The starting design was an 82-residue minibinder against a DUF2147 domain-containing protein from Sphingomonadales.

Target sequence: MQKQIRAVALTMLAGAAIAAAPAPAKAEESKASDPILGVWQNPAGTIEVKTQYCGRNLCGVVTEASPAAQADARRAGTDPLVGVHLLQNFVRVDTNAWSGTAFVPDMNVHVAAHISMIDADHLKISGCELGGLICKSQDWTKVR

Starting binder: NNYMTPEEIRELVMKIVRAMRFLVAFDGILTEDSPNQLRRLLEILKPSPSYRAILEALLETFKERGIPEEFIRVVEEALAEA

This is the structural model for those sequences.
Amino acid sequence: MQKQIRAVALTMLAGAAIAAAPAPAKAEESKASDPILGVWQNPAGTIEVKTQYCGRNLCGVVTEASPAAQADARRAGTDPLVGVHLLQNFVRVDTNAWSGTAFVPDMNVHVAAHISMIDADHLKISGCELGGLICKSQDWTKVR
Amino acid sequence: NNYMTPEEIRELVMKIVRAMRFLVAFDGILTEDSPNQLRRLLEILKPSPSYRAILEALLETFKERGIPEEFIRVVEEALAEA
Repeated sequence: MQKQIRAVALTMLAGAAIAAAPAPAKAEESKASDPILGVWQNPAGTIEVKTQYCGRNLCGVVTEASPAAQADARRAGTDPLVGVHLLQNFVRVDTNAWSGTAFVPDMNVHVAAHISMIDADHLKISGCELGGLICKSQDWTKVR
Repeated sequence: NNYMTPEEIRELVMKIVRAMRFLVAFDGILTEDSPNQLRRLLEILKPSPSYRAILEALLETFKERGIPEEFIRVVEEALAEA
């Protein structure tokens, strides 16, 4: 037993209330155009990381990883590697620089880290220990 | 310029061990820069009244934790000078 209710076509009421259109806020545009957002590849070409905002902080999530990189991470206790937050809680500290925490999966350690944008397609990721006294850096390339 | 307690030395030594492990993992190999970073760190620590005690604890802990010989040699050289 099916009951179909026919649509009743009505109603044109001219509500004369003209609401002034609110001016749109520009909050979302600045994040969407941020050149730090994208997919970045490490120098060895073994990992791709998508940068995005996790709340107000920049984060980076592994989107691709070579079989070798996945094996190294698994040996150290991280499986799967895809989906891991490699870059965590990066706060902007200058126009083209961020500071936060990087996870190093093949050693199962977290380190203080710094990101510098060299240009729109190149960034430098530095990992630091001992409050910045011991540092290493890698140049990453934007792939998307 | 106070002497560090044994627990403060242990905490520092373990942070340095973590930093040396990070240097190895980051490059996947040891480069000449890695031992030089430890040398520069030891120069920063050298004014400490606890410097010799720190070096002795580093050497013992590096050997226990299987830290690469290149770093052990840096500590041994520093001890010979201290």

The binder's first helix lay across the target's strands, with R18 and D27 forming salt bridges to target E129 and K136. Its second helix met the target's L130, L133 and I134 and added a salt bridge from D33 to K136. All structures and binding outcomes here were computed, not measured. Each candidate was made from, and compared with, the best design up to that point, called the parent.

## Candidate 1

R18->W replaced an arginine that paired with target E129 and hydrogen-bonded to the backbone of target H110. Computed binding went down sharply, and no reliable pose emerged. Tryptophan has no positive charge to offer a glutamate, and its rigid ring probably could not reproduce the arginine's reach.

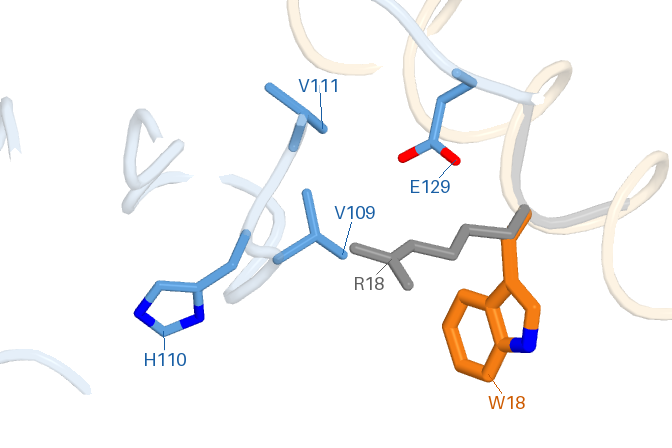
R18->W overlaid on the parent's pose near target H110 and E129, with the old side chain gray, the new one orange and target residues blue. Only one of the repeated predictions is pictured each time, with dashes for its possible hydrogen bonds; the text follows the consensus of the predictions, so the two can differ.

## Candidate 2

A19->G removed a methyl group that nestled against target E129, L130 and I134. This candidate was predicted to bind worse, and its placement was uncertain. Glycine may have left a gap in the packing while also making the helix less stable.

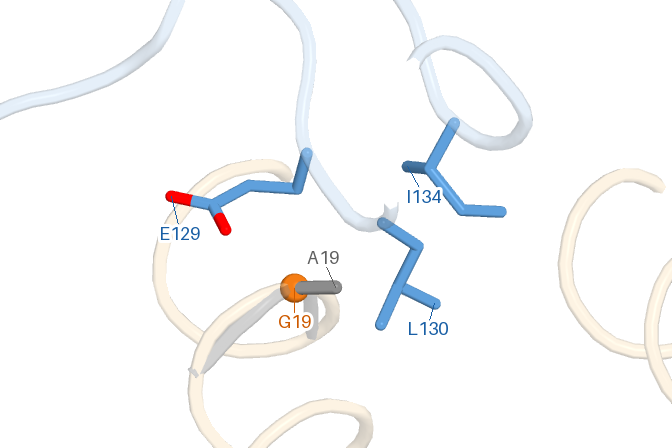
A19->G overlaid on the parent's pose, beside target E129, L130 and I134.

## Candidate 3

R21->Q/I44->P changed two binder residues, the first resting on target M107 and the second on target L133. The calculation disfavored the pair and gave no dependable pose. Glutamine is shorter than arginine, and proline tends to break a helix, but their effects could not be separated.

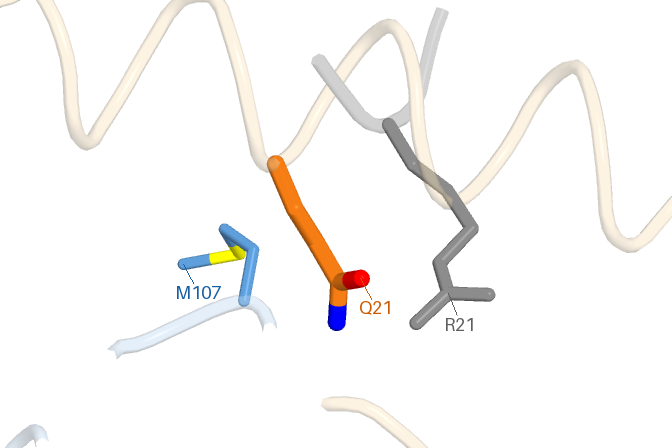
The R21->Q substitution with target M107.

## Candidate 4

L41->T altered a second-helix leucine that leaned on target L130. Computed binding went down. The threonine touched target L133 instead, and, being smaller and partly polar, was probably a poorer partner for this hydrophobic patch.

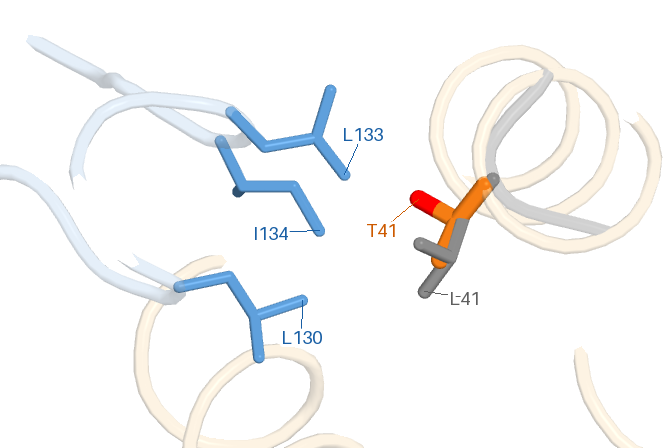
L41->T near target L130, L133 and I134, with the parent overlaid on the new pose.

## Candidate 5

F26->W enlarged an aromatic side chain that lay on target K136, S137 and Q138. The candidate was predicted to bind better and became the parent. The tryptophan kept K136 and Q138, extended to target V104, I125, S126 and G127, and hydrogen-bonded through its backbone to Q138. The larger ring apparently covered strand surface that phenylalanine had left open.

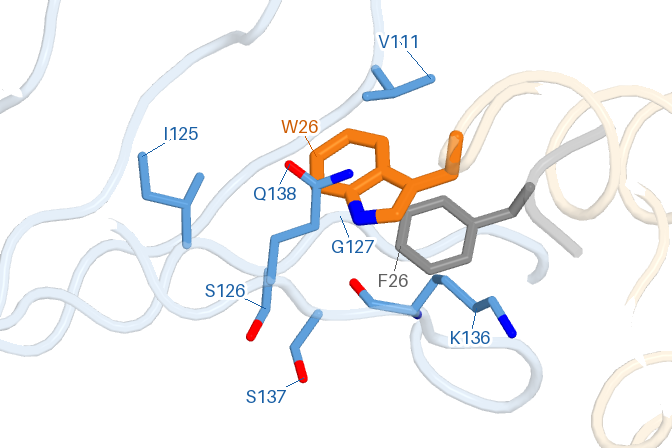
F26->W among target V111, I125, S126, G127, K136, S137 and Q138.

## Candidate 6

L30->Y changed a binder loop residue with no consistent target contact. The calculation strongly disfavored it. The tyrosine only grazed target K136 and S137, the pose shifted, and K136 lost its packing with binder D27, its hydrogen bond from T31 and its salt bridge with D33. The bulkier ring may have disturbed the loop that arranged these partners.

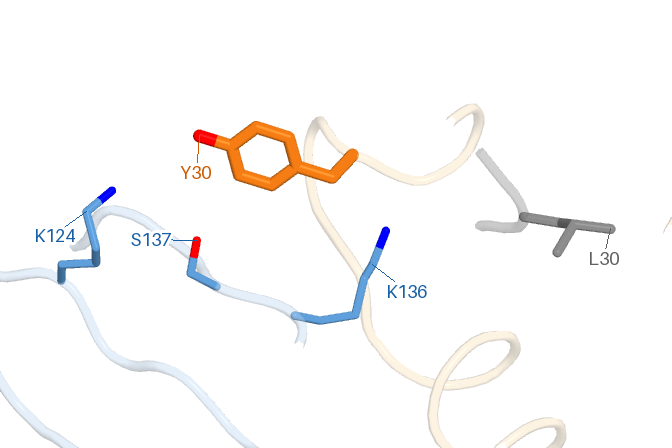
L30->Y near target K124, K136 and S137, with the parent overlaid on the new pose.

## Candidate 7

R21->E reversed the charge of the arginine resting on target M107. Computed binding fell. The glutamate found no lasting contact, binder R18 stopped packing against target E129, and D27 and D33 lost contacts with target K136. Arginine's long aliphatic stem probably suited the methionine better, which would also fit the earlier candidate carrying glutamine here.

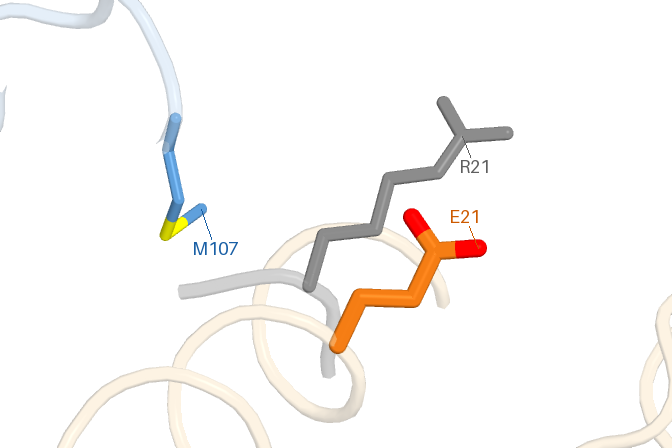
R21->E beside target M107.

## Candidate 8

F22->L replaced a ring that spanned target V111, G127, C128, E129 and K136. This candidate was predicted to bind much worse. Leucine kept only G127 through E129, and the bonds from binder T31 and D33 to K136 disappeared. A broad, flat side chain seemed necessary to bridge these strands, where target G127 left room for one.

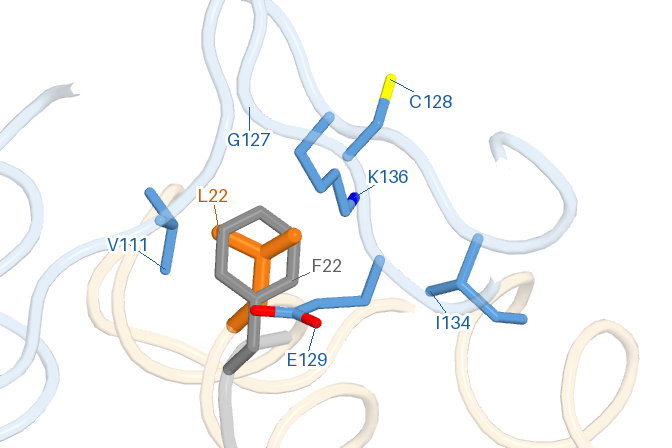
F22->L with target V111, G127, C128, E129, I134 and K136.

## Candidate 9

L41->V shortened the leucine on target L130 while keeping it hydrophobic. The calculation disfavored the substitution. Valine touched both L130 and I134, and binder I16, F22 and I44 gained hydrophobic contacts, but A19 left target I134, and T31 and D33 lost their bonds to target K136. Since threonine had also fared worse, the likely problem was a short, beta-branched side chain in this helix, more than polarity alone.

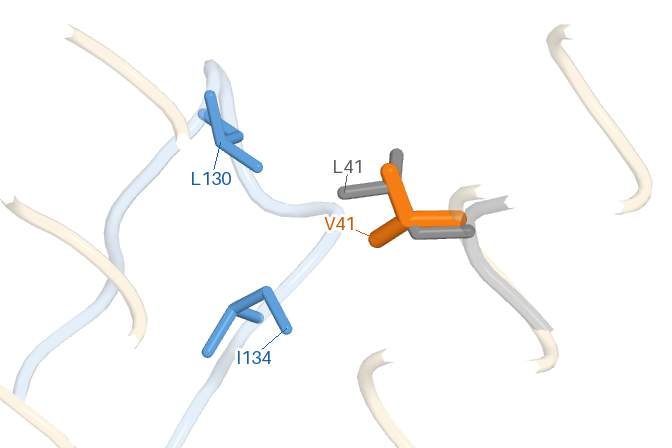
L41->V near target L130 and I134, with the parent overlaid on the new pose.

## Candidate 10

S34->D put an acid on the second helix, where serine had only brushed target K136. Computed binding went up sharply, and this became the parent. The aspartate packed against K136 and formed a salt bridge with it, while the lysine's bonds to binder T31 and D33 and its packing with D27 were lost. Binder M20 gained target I134, D27 reached target Q138, and the L23 backbone hydrogen-bonded to K136. Position 34 probably presented a negative charge to the lysine at a better angle than position 33.

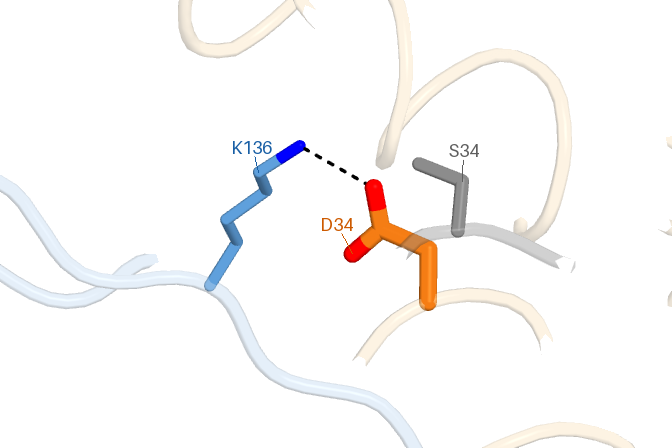
S34->D beside target K136.

## Candidate 11

D34->H replaced the aspartate that had just paired with target K136. The candidate was predicted to bind worse. Histidine made no stable contact and the pose moved. The backbones of binder F22 and A25 found hydrogen bonds to K136, and that of W26 to target D106, but W26 lost target S126, G127 and a hydrogen bond to the K136 backbone. This supported the inference that the negative charge helped hold the binder in register.

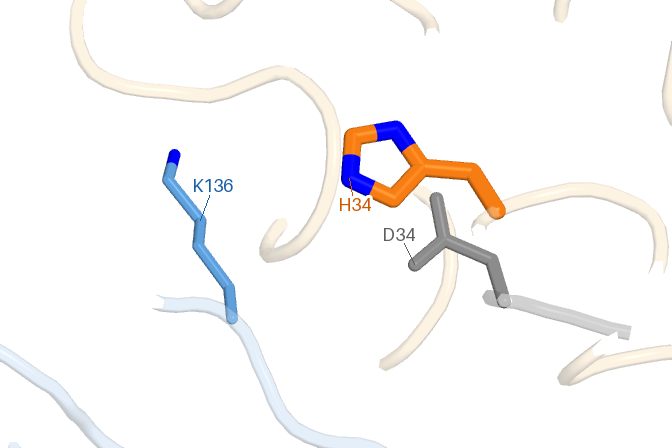
D34->H beside target K136.

## Candidate 12

I29->K/P35->L changed a loop residue whose backbone hydrogen-bonded to target K136 and a second-helix proline with no regular target contact. The calculation favored the pair, and both were carried forward. K29 kept the backbone bond and L35 stayed clear of the target, while binder D27 regained packing on K136 and L41 on target L130. The new side chains' contacts did not explain the gain. An effect on the binder's local shape was plausible, but neither substitution was tried alone.

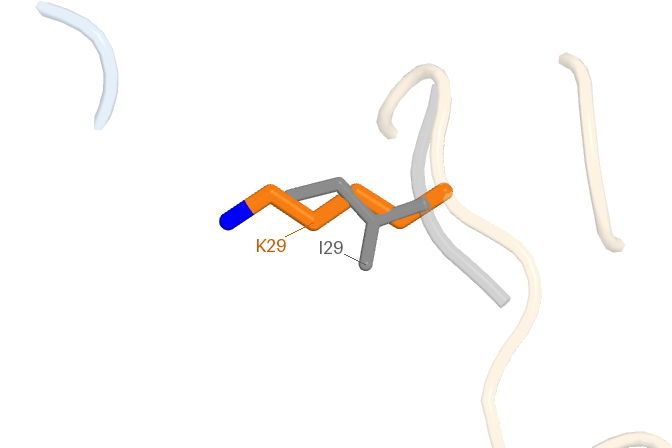
The I29->K substitution, with no target residue near enough to be drawn.

## Candidate 13

M20->Y swapped a flexible methionine lying against target I134 for an aromatic ring. Computed binding dropped steeply. The tyrosine held no steady contact with the target, perhaps because its stiff ring could not bend toward the isoleucine as methionine had.

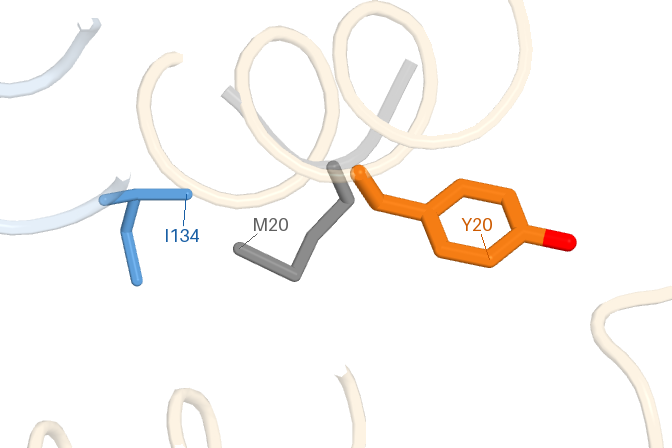
M20->Y beside target I134.

## Candidate 14

A19->R put a long, charged side chain where alanine met target E129, L130 and I134. The candidate was predicted to bind much worse and could not be placed with confidence. Despite the nearby glutamate, there was probably no room for arginine. Together with the glycine result, this suggested a space about the size of a methyl group.

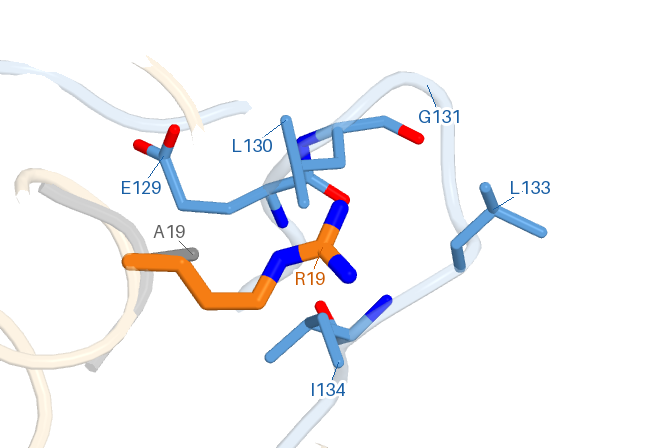
A19->R overlaid on the parent's pose, near target E129, L130, G131, L133 and I134.

## Candidate 15

I44->Y changed an isoleucine that, in this parent, only skimmed target L133. Computed binding stayed about level, and the parent was kept. The tyrosine made no persistent contact, suggesting that this edge of the interface contributed little.

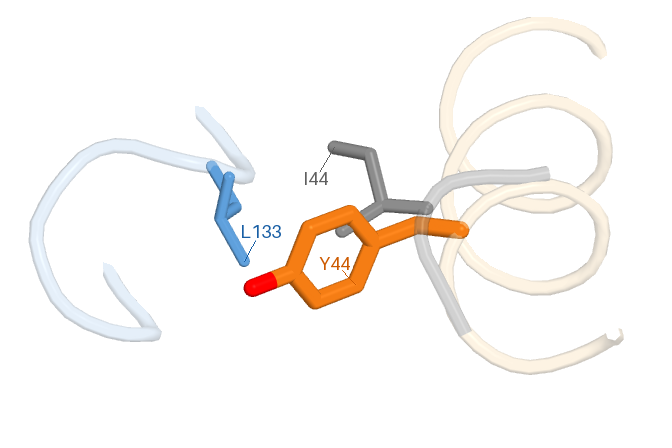
I44->Y beside target L133.

## Candidate 16

D27->V removed an acid that lay against target K136 and Q138 and formed a salt bridge with the lysine. The calculation disfavored it by a wide margin. Valine still touched K136 but lost the salt bridge and Q138, and binder K15 came away from target L130. The lysine evidently benefited from this acid even with D34 present.

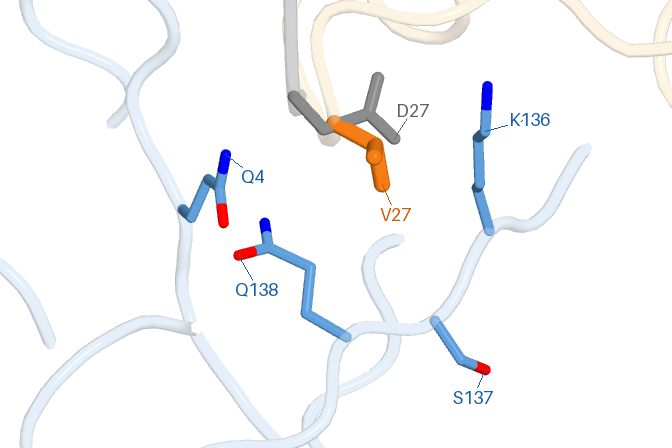
D27->V with target Q4, K136, S137 and Q138.

## The resulting design

The best design was candidate 12, carrying F26->W/I29->K/S34->D/P35->L. It was predicted to bind much better than the starting design, with a confidently modelled interface.

Final binder: NNYMTPEEIRELVMKIVRAMRFLVAWDGKLTEDDLNQLRRLLEILKPSPSYRAILEALLETFKERGIPEEFIRVVEEALAEA

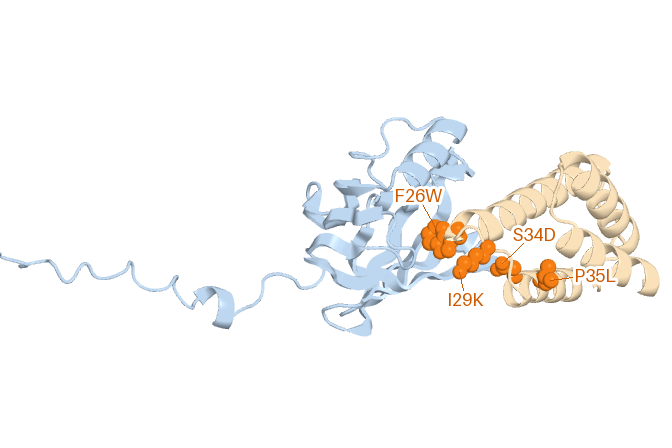
The final complex, with the target pale blue, the binder pale orange and the side chains that differ from the start as orange spheres.

## What the target wanted

The predictions favored a helix laid across the target's strands, with two aromatics at its center: phenylalanine at binder position 22, over target V111 and G127 through E129, and tryptophan at 26, reaching from target V104 and I125 to Q138. Around them the calculation preferred complementary charges, with binder R18 facing target E129 and aspartates at both 27 and 34 facing target K136.

The target's hydrophobic L130 and I134 were best served in the models by alanine at binder 19, methionine at 20 and leucine at 41, and target M107 by the long arginine at 21. K29 and L35 were favored as a pair, while position 44 tolerated tyrosine.

The predictions argued against removing the charges at binder 18, 27 or 34, shrinking the ring at 22, making 19 larger or smaller, and placing glutamate at 21 or short branched residues at 41. Added aromatic bulk helped in the calculation at 26, where it found more target surface to cover, but was strongly disfavored at 18, 20 and 30.